# Fitting a nanobody to a thiamine phosphate synthase/TenI domain

This site on a bacterial thiamine phosphate synthase/TenI domain-containing protein asks for two kinds of chemistry at once. Prolines, tryptophans and aliphatic side chains offer a nonpolar surface, while nearby arginines and an aspartate carry charges that are costly to bury without partners. A nanobody has to accommodate both with one set of loops.

Target sequence: MARCYSVFVPNRHPPLPQIWLITDARNDTALERSLARLPRGSGLIYRHYHLPPVERRARFDELARIARRFGHSAILSGTTRQARAWNADGAYGAAEKLAPGPATWRLVTVHSLRELARAHRARADAVMLSPVFPTRSHPGGATLGPLRFHLLAARSAVPVIALGGMTRHRARHLPTQNWAAIQAFAS

Starting nanobody: EVQLVESGGGLVQPGGSLRLSCAASGFTFSDYFMSWVRQAPGKGLEWIGKIRFGGSPSYNPSLKSLVTISRDNSKNTLYLQMNSLRAEDTATYYCATHSFLLGGLEGLAYWGQGTTVTVSS

Computed backbone of the complex, before any changes:
């Protein structure tokens, strides 16, 4: 019997996309162009809550196919069971939604230390910290800001992605290389 | 106890075809993305492609037209079909588990021992 185990030492911290495109109705007409223009190996987080179920699935299938042609990952906002059923590369959502269900990559949304602890217990593979900066969706709402972002990021046992009011300029001023946006990639 | 055992390598003439297999044990095969990687003599590693839970593959763009990756979860087996083989396809071929997200070499974790393919007239 020949040796039957790995010849190569596993990477303890697998790479993930640095730049993440998040979808909704506002950017839907530009998504194919945006996916073609993103650096290869970026990520897509498909939300499209505005679509009815059949149309939501059909649009996911279309965008995932296009994203994968350009080397991007396609993550579904949904349960881990749904993500596997839809052939997504992972699932995105709150800890409670993602904790149960079959194996997949888990991107858990986090807004506080309490939610960070929940994300770790839910077996998050990465966390999305939000909102870092003010957004048009919640112009007067509370934000983390750079200092609380840094505090939360320092306590995370897994990689961190910044969301909320993110631009390339703002990302350069945070202690993270991973960030996400809805609008920042249109041209 | 994780085991990945490649087979099906050997000598083949240019223009020929070959199907490699990778038998997996010691883990829940259907819960992992899998990849093929190769290394030609004296050269670096080259990622061939990966395949998701349900058989949806992604390929190295430079090799996409040359290979087909498939899997049979009921047999815990990963496959690599190669057609129209050329001398530059001579290499040791490895199967491996792969991270869910990116393609390429950086996401590879557990590797098999490899099977050697020689393309020569």

The structures and effects described here are model predictions, plausible but untested by experiment. Numbering runs sequentially along each chain and follows no antibody scheme. Each variant is built from, and compared with, the best design so far, called the parent sequence.

## 1. Leu101→Trp and Gly107→Met

The Leu101→Trp, Gly107→Met variant is predicted to be a far weaker binder than the parent sequence. In CDR3, Leu101 lies against the target's Leu16, Pro17, Trp20 and Trp105, while Gly107 has no consistent partner. The variant cannot be placed reliably. An indole may be too large for the leucine's niche, though the methionine could also contribute.

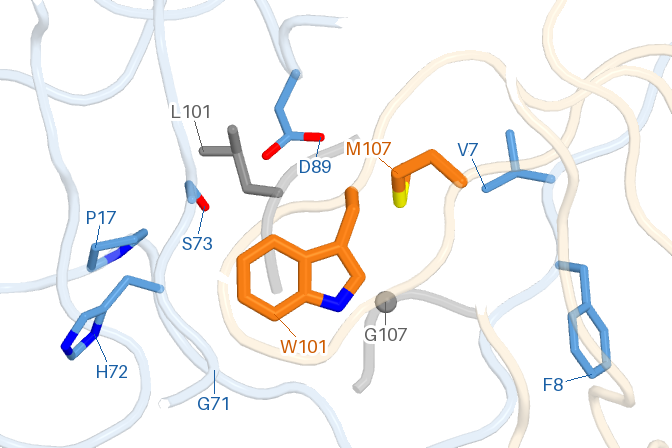
Leu101→Trp and Gly107→Met near target Phe8, Pro17 and Ser73, with old side chains gray, new ones orange and target residues blue. Only one of the repeated predictions is pictured each time, with dashes for its possible hydrogen bonds; some don't hold up in repeat predictions, and the text doesn't count them.

## 2. Phe53→Leu and Gly54→Leu

Phe53→Leu with Gly54→Leu has a strongly unfavorable computed effect on binding. In the parent's CDR2, Phe53 rests on target Arg84 and Gly54 grazes target Asn87. No dependable arrangement emerges after the swaps. Losing a flat ring against the arginine and crowding a glycine position are both plausible costs.

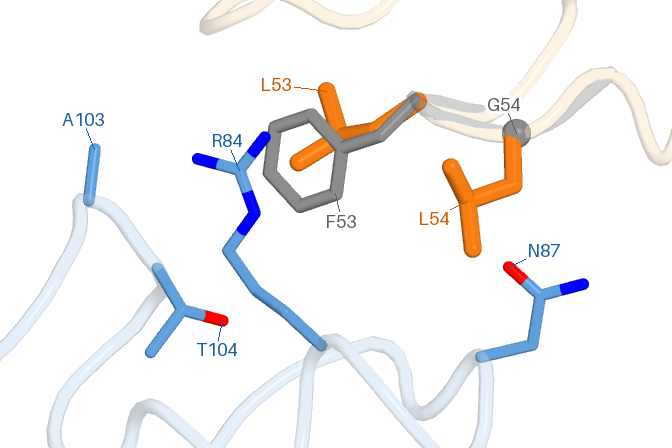
Phe53→Leu and Gly54→Leu, overlaid on the parent's pose beside target Arg84 and Asn87.

## 3. Ser56→Gly and Leu101→Phe

Following Ser56→Gly and Leu101→Phe, the target is expected to be bound less well than by the parent sequence. Ser56 in CDR2 only brushes target Arg68 and Asn87, whereas Leu101 is well surrounded by nonpolar groups. Phenylalanine keeps that character but changes the shape, which may matter. The variant's placement is uncertain, however, and the glycine could also loosen CDR2.

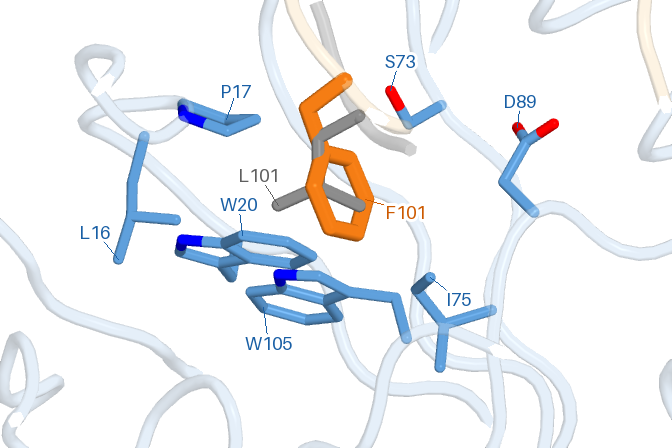
Leu101→Phe among target Leu16, Pro17, Trp20 and Trp105.

## 4. Ser30→Thr and Leu101→Phe

Built from the parent sequence, the Ser30→Thr, Leu101→Phe variant is modelled as much the weaker binder. The parent's Ser30, in CDR1, has a backbone hydrogen bond with target Arg84. This variant adds a branch there while again putting a ring into the leucine's niche. Its contacts are unresolved, and this pair alone cannot apportion the loss.

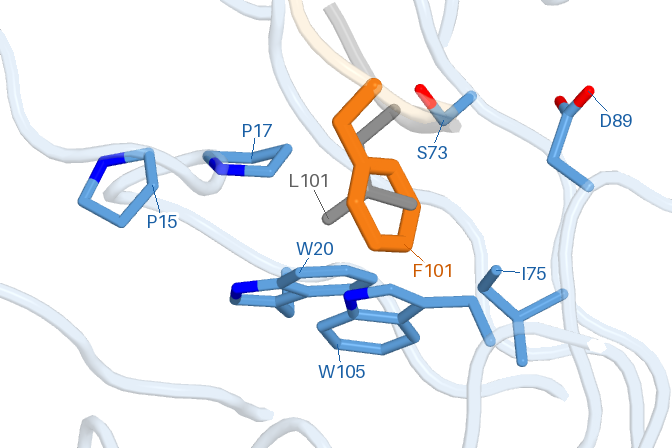
Leu101→Phe with target Pro15, Pro17, Trp20 and Trp105.

## 5. Ser30→Thr

The Ser30→Thr variant is predicted to bind far more weakly than the parent sequence, so this swap could suffice to explain the previous result. A backbone hydrogen bond like the one to target Arg84 might be expected to survive, yet the model finds no convincing complex. The contacts do not explain why; perhaps β-branching disturbs the conformation of CDR1.

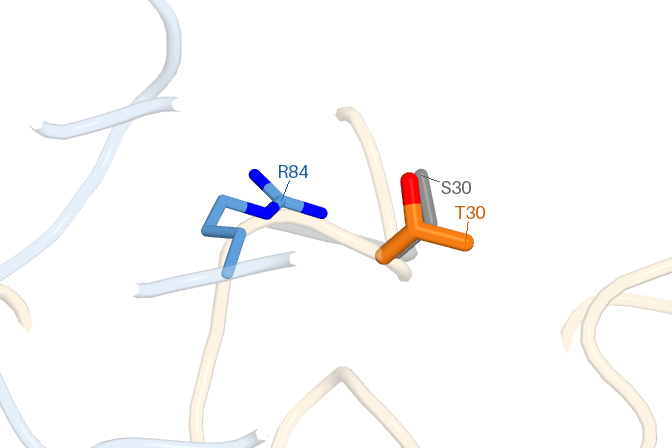
Ser30→Thr, superimposed on the parent's pose next to target Arg84.

## 6. Asp31→Glu and Ala109→Val

For Asp31→Glu with Ala109→Val, the predicted effect on binding is very unfavorable. Asp31 in CDR1 forms a salt bridge with target Arg84 and sits against target Ala103. Ala109 in CDR3 skims the target's Ser6 and Phe8. Glutamate keeps the charge but extends it, and valine adds bulk. Either might spoil the fit, but there is no trustworthy pose to inspect.

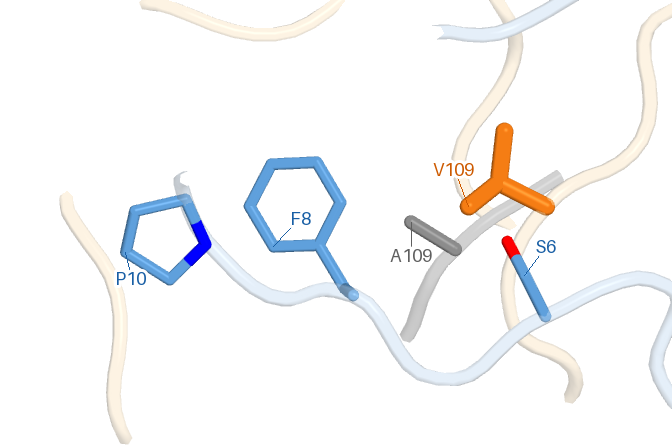
Ala109→Val near target Ser6, Phe8 and Pro10.

## 7. Phe33→Ser

After Phe33→Ser, the target is expected to be bound far less well. This CDR1 ring makes only glancing contact with target Asp89, too little to explain why the variant lacks a defined position. The ring may support the neighboring binder loops in a way that a small polar serine cannot.

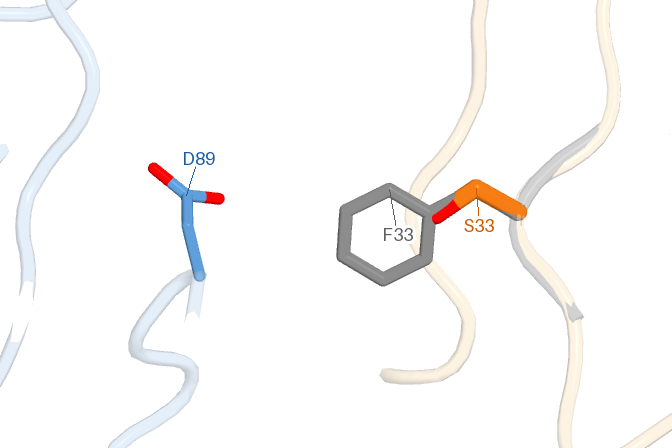
Phe33→Ser, overlaid on the parent's pose beside target Asp89.

## 8. Leu102→Val

Made from the same parent sequence, the Leu102→Val variant is computed to be the weaker binder. Leu102 in CDR3 covers the target's Pro15, Leu16, Pro17 and Gly41. Valine is also nonpolar, but it is shorter and branches closer to the backbone. It probably reaches this surface less well, although its own contacts remain uncertain.

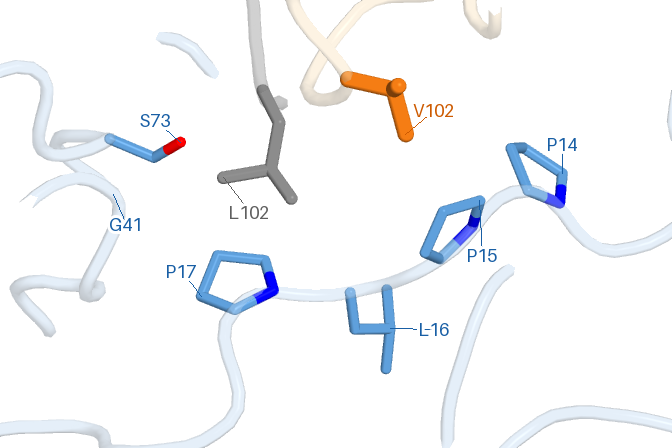
Leu102→Val with target Pro15, Leu16, Pro17 and Gly41.

## 9. Ser30→Gln and Gly107→Trp

The Ser30→Gln, Gly107→Trp variant is a far weaker predicted binder than the parent sequence. Both swaps enlarge small residues, one hydrogen-bonded to target Arg84 and the other without a regular partner, and the resulting complex is poorly defined. A preference for a small residue at binder position 30 would fit the threonine result, but tryptophan could equally distort CDR3.

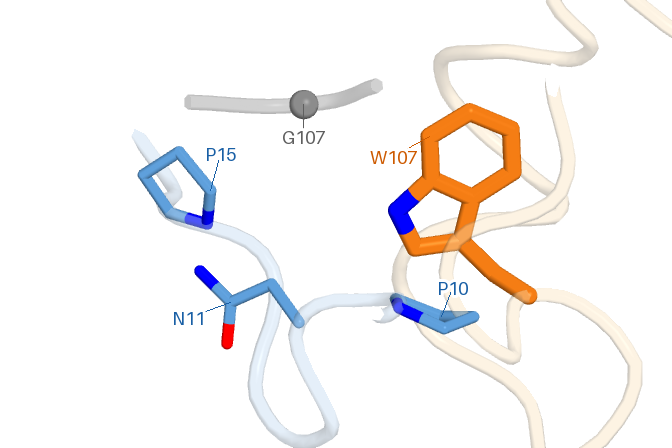
Gly107→Trp, laid onto the parent's pose near target Pro10, Asn11 and Pro15.

## 10. Ser58→Asp and Phe100→Gly

Ser58→Asp with Phe100→Gly has a strongly favorable predicted effect on binding. In CDR3, Phe100 leans on target Thr104 and Trp105, whereas Gly100 just reaches target Pro14. The nanobody shifts: its Leu101 gains contact with target Ser73 and Ile75, and its Arg52 now lies against target Asp89, already its salt-bridge partner.

In CDR2, Asp58 lightly meets target Arg68, where serine had no lasting contact. Removing the ring may let CDR3 seat better, and the acid may complement the arginine, but their contributions cannot be separated. Both swaps enter the parent sequence.

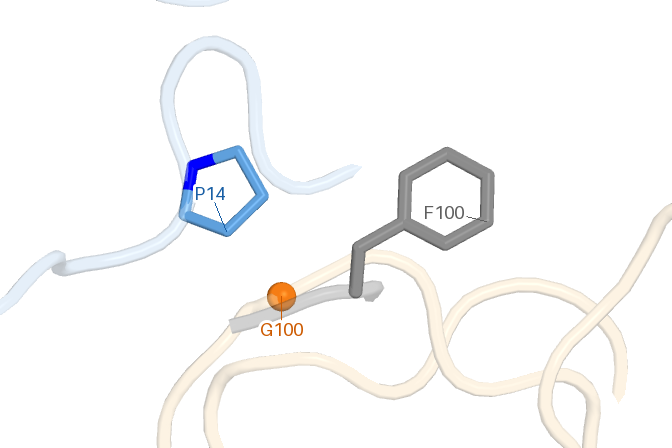
Phe100→Gly near target Pro14, with the old binder laid onto the new pose.

## 11. Gly103→Asn

Following Gly103→Asn, the target is predicted to be bound better than by the parent sequence. Gly103 in CDR3 has no persistent contact, while asparagine brushes target Gly71 and the pose adjusts again. So light a touch hardly explains the gain, which may instead reflect the loop's preferred shape. Asn103 is carried forward.

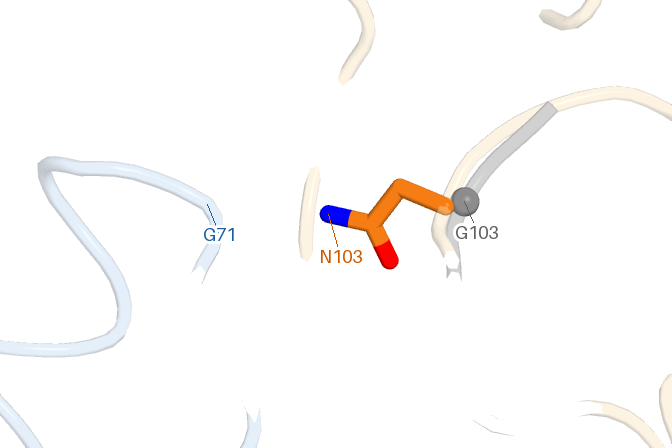
Gly103→Asn beside target Gly71.

## 12. Gly100→Val and Tyr110→Lys

Built from the updated parent sequence, the Gly100→Val, Tyr110→Lys variant is modelled as much the weaker binder. Val100 picks up target Trp105, but the nanobody moves, so that Leu101 loses target Ser73 and Ile75 and Phe53 loses target Thr104. This echoes Phe100 and suggests that bulk here keeps Leu101 from seating. Lys110 in CDR3 also gives up the tyrosine's contact with target Arg3 and introduces a like charge, so either swap may be costly.

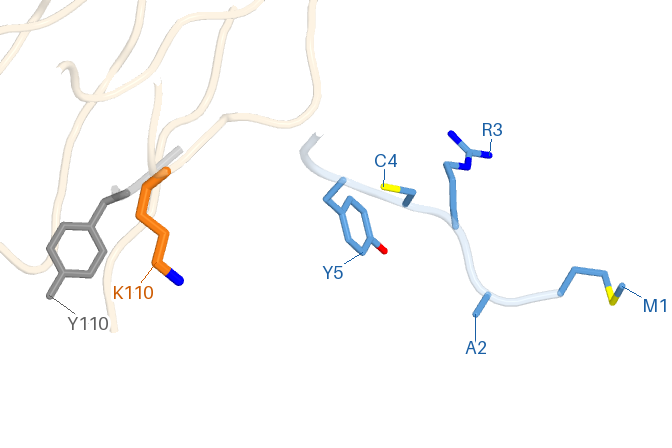
Tyr110→Lys near the target segment from Met1 to Tyr5, including Arg3.

## 13. Arg52→Val

The Arg52→Val variant is expected to bind far more weakly than the parent sequence. Arg52 in CDR2 is salt-bridged to target Asp89, although it also sits close to the positive target Arg68. Valine removes both the attraction and the repulsion, leaving no well-defined complex. The pairing with Asp89 probably outweighs the awkward neighbor.

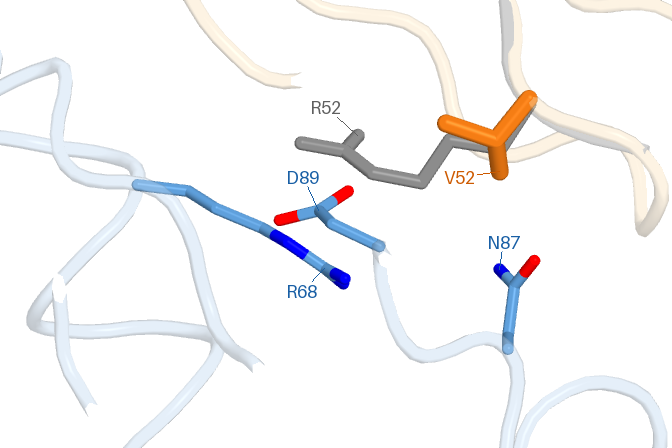
Arg52→Val, overlaid on the parent's pose with target Arg68, Asn87 and Asp89.

## 14. Arg52→Lys and Leu101→Tyr

The computed effect of Arg52→Lys with Leu101→Tyr on binding is strongly unfavorable. The parent's Leu101 now contacts target Pro17, Trp20, Ser73, Ile75, Asp89 and Trp105, with a backbone hydrogen bond to Ser73. Tyrosine may overfill this space, while Lys52 keeps the charge but lacks arginine's broad hydrogen-bonding group. The variant's geometry is too uncertain to favor either explanation.

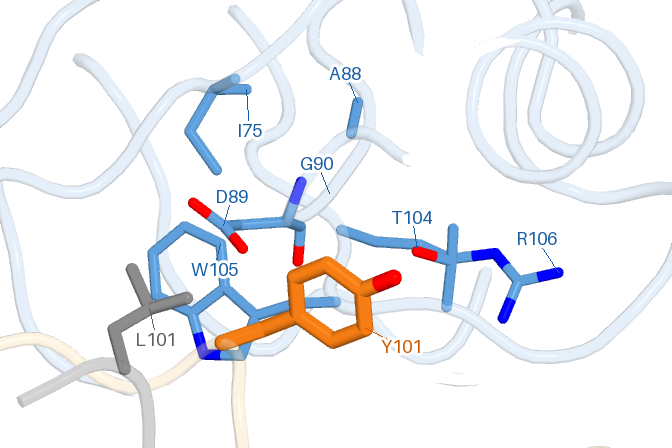
Leu101→Tyr, superimposed on the parent's pose among target Ile75, Asp89 and Trp105.

## 15. Phe53→Gln and Gly55→Gln

After Phe53→Gln and Gly55→Gln, the target is predicted to be held far less well. Phe53 lies against target Arg84 and Thr104, and a flexible amide is probably a poor substitute for its ring. Gly55 has no steady partner but may help CDR2 turn. The variant docks ambiguously, so both remain suspects.

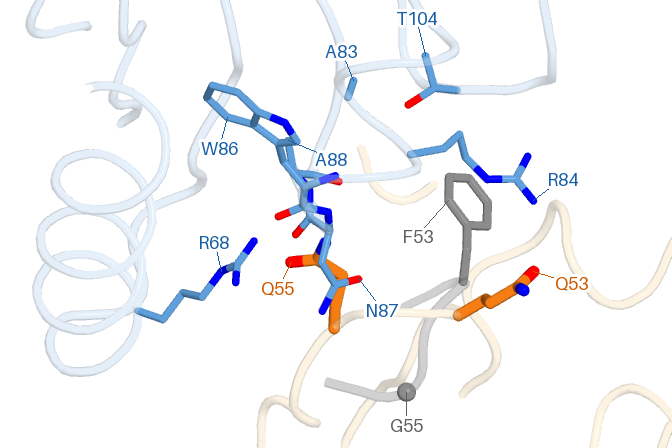
Phe53→Gln and Gly55→Gln, laid onto the parent's pose near target Arg68, Arg84, Asn87 and Thr104.

## 16. Tyr110→Asp

Derived from the parent sequence, the Tyr110→Asp variant is the weaker binder in the prediction. An acid might seem a natural partner for target Arg3, but Asp110 makes no stable contact and the pose shifts. As lysine also loses this contact, the tyrosine's reach and flat face likely matter more than charge.

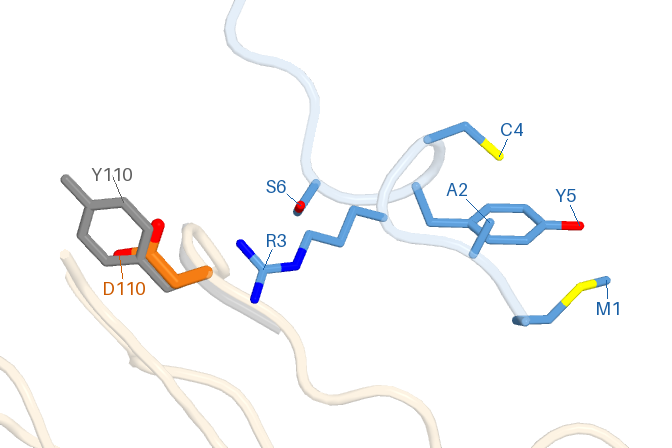
Tyr110→Asp beside the target segment from Met1 to Ser6, including Arg3.

## 17. Leu101→Phe and Asn103→Gly

The Leu101→Phe, Asn103→Gly variant is predicted to be a far weaker binder than the parent sequence, and its position is unresolved. Restoring glycine near target Gly71 undoes an earlier gain. Phenylalanine probably adds a penalty of its own in the close surroundings of target Trp20, Ile75 and Trp105.

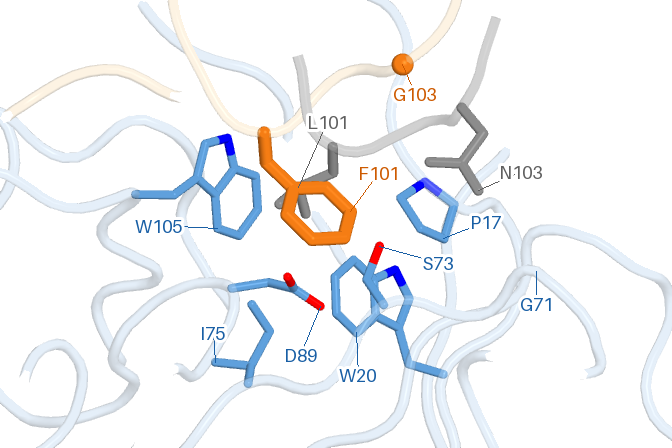
Leu101→Phe and Asn103→Gly, overlaid on the parent's pose with target Trp20, Gly71, Ile75 and Trp105.

## 18. Asp31→Leu and Ala109→Asn

Asp31→Leu with Ala109→Asn is computed to be very unfavorable for binding. Leucine cannot form the salt bridge and only grazes target Arg84 and Ala103. Asn109 loses the alanine's faint contact with target Met1 and Ser6, and in the shifted pose Phe53 leaves target Thr104. The missing charge pair is a plausible cause, though it is not tested alone.

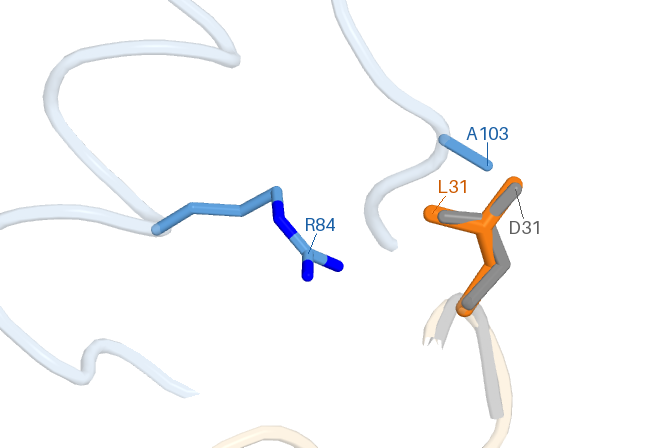
Asp31→Leu beside target Arg84 and Ala103.

## What the target wants from a binder

The best design of the series is variant 11, carrying Ser58→Asp, Phe100→Gly and Gly103→Asn. It is predicted to bind far better than the start, with a confidently modelled interface.

Final sequence: EVQLVESGGGLVQPGGSLRLSCAASGFTFSDYFMSWVRQAPGKGLEWIGKIRFGGSPDYNPSLKSLVTISRDNSKNTLYLQMNSLRAEDTATYYCATHSGLLNGLEGLAYWGQGTTVTVSS

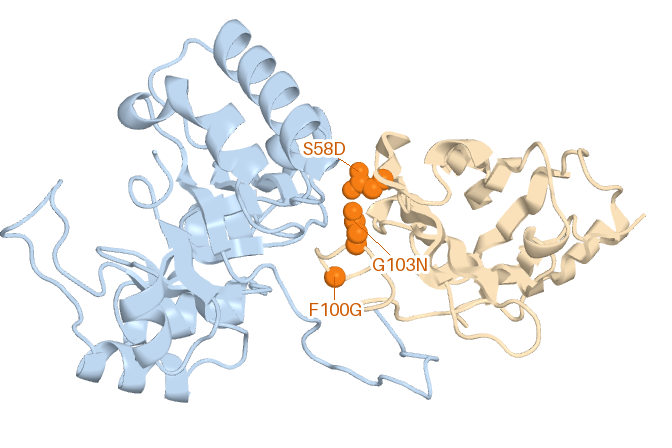
The final complex, with the target pale blue, the binder pale orange and side chains that differ from the start as orange spheres.

For the nonpolar surface, the predictions favor two CDR3 leucines: Leu101 among target Pro17, Trp20, Ile75 and Trp105, and Leu102 along target Pro15 to Pro17. They also favor Asn103 beside them, and Gly100 in combination with Asp58.

For the charged surface, they favor the binder's Asp31 opposite target Arg84 and its Arg52 opposite target Asp89, with a small serine at position 30. Aromatic residues complete the interface: Phe33 against target Asp89, Phe53 against target Arg84 and Thr104, and Tyr110 against target Arg3. The binder's Tyr32 and Glu106 also make contact but are untested.

Single swaps argue against threonine at binder position 30, serine at 33, valine at 52 or 102, and aspartate at 110. Paired swaps argue, less directly, against aromatic rings at 101 and bulk at 100 or 107. An extra contact at position 100 appears to be worth less than letting Leu101 settle fully into the target.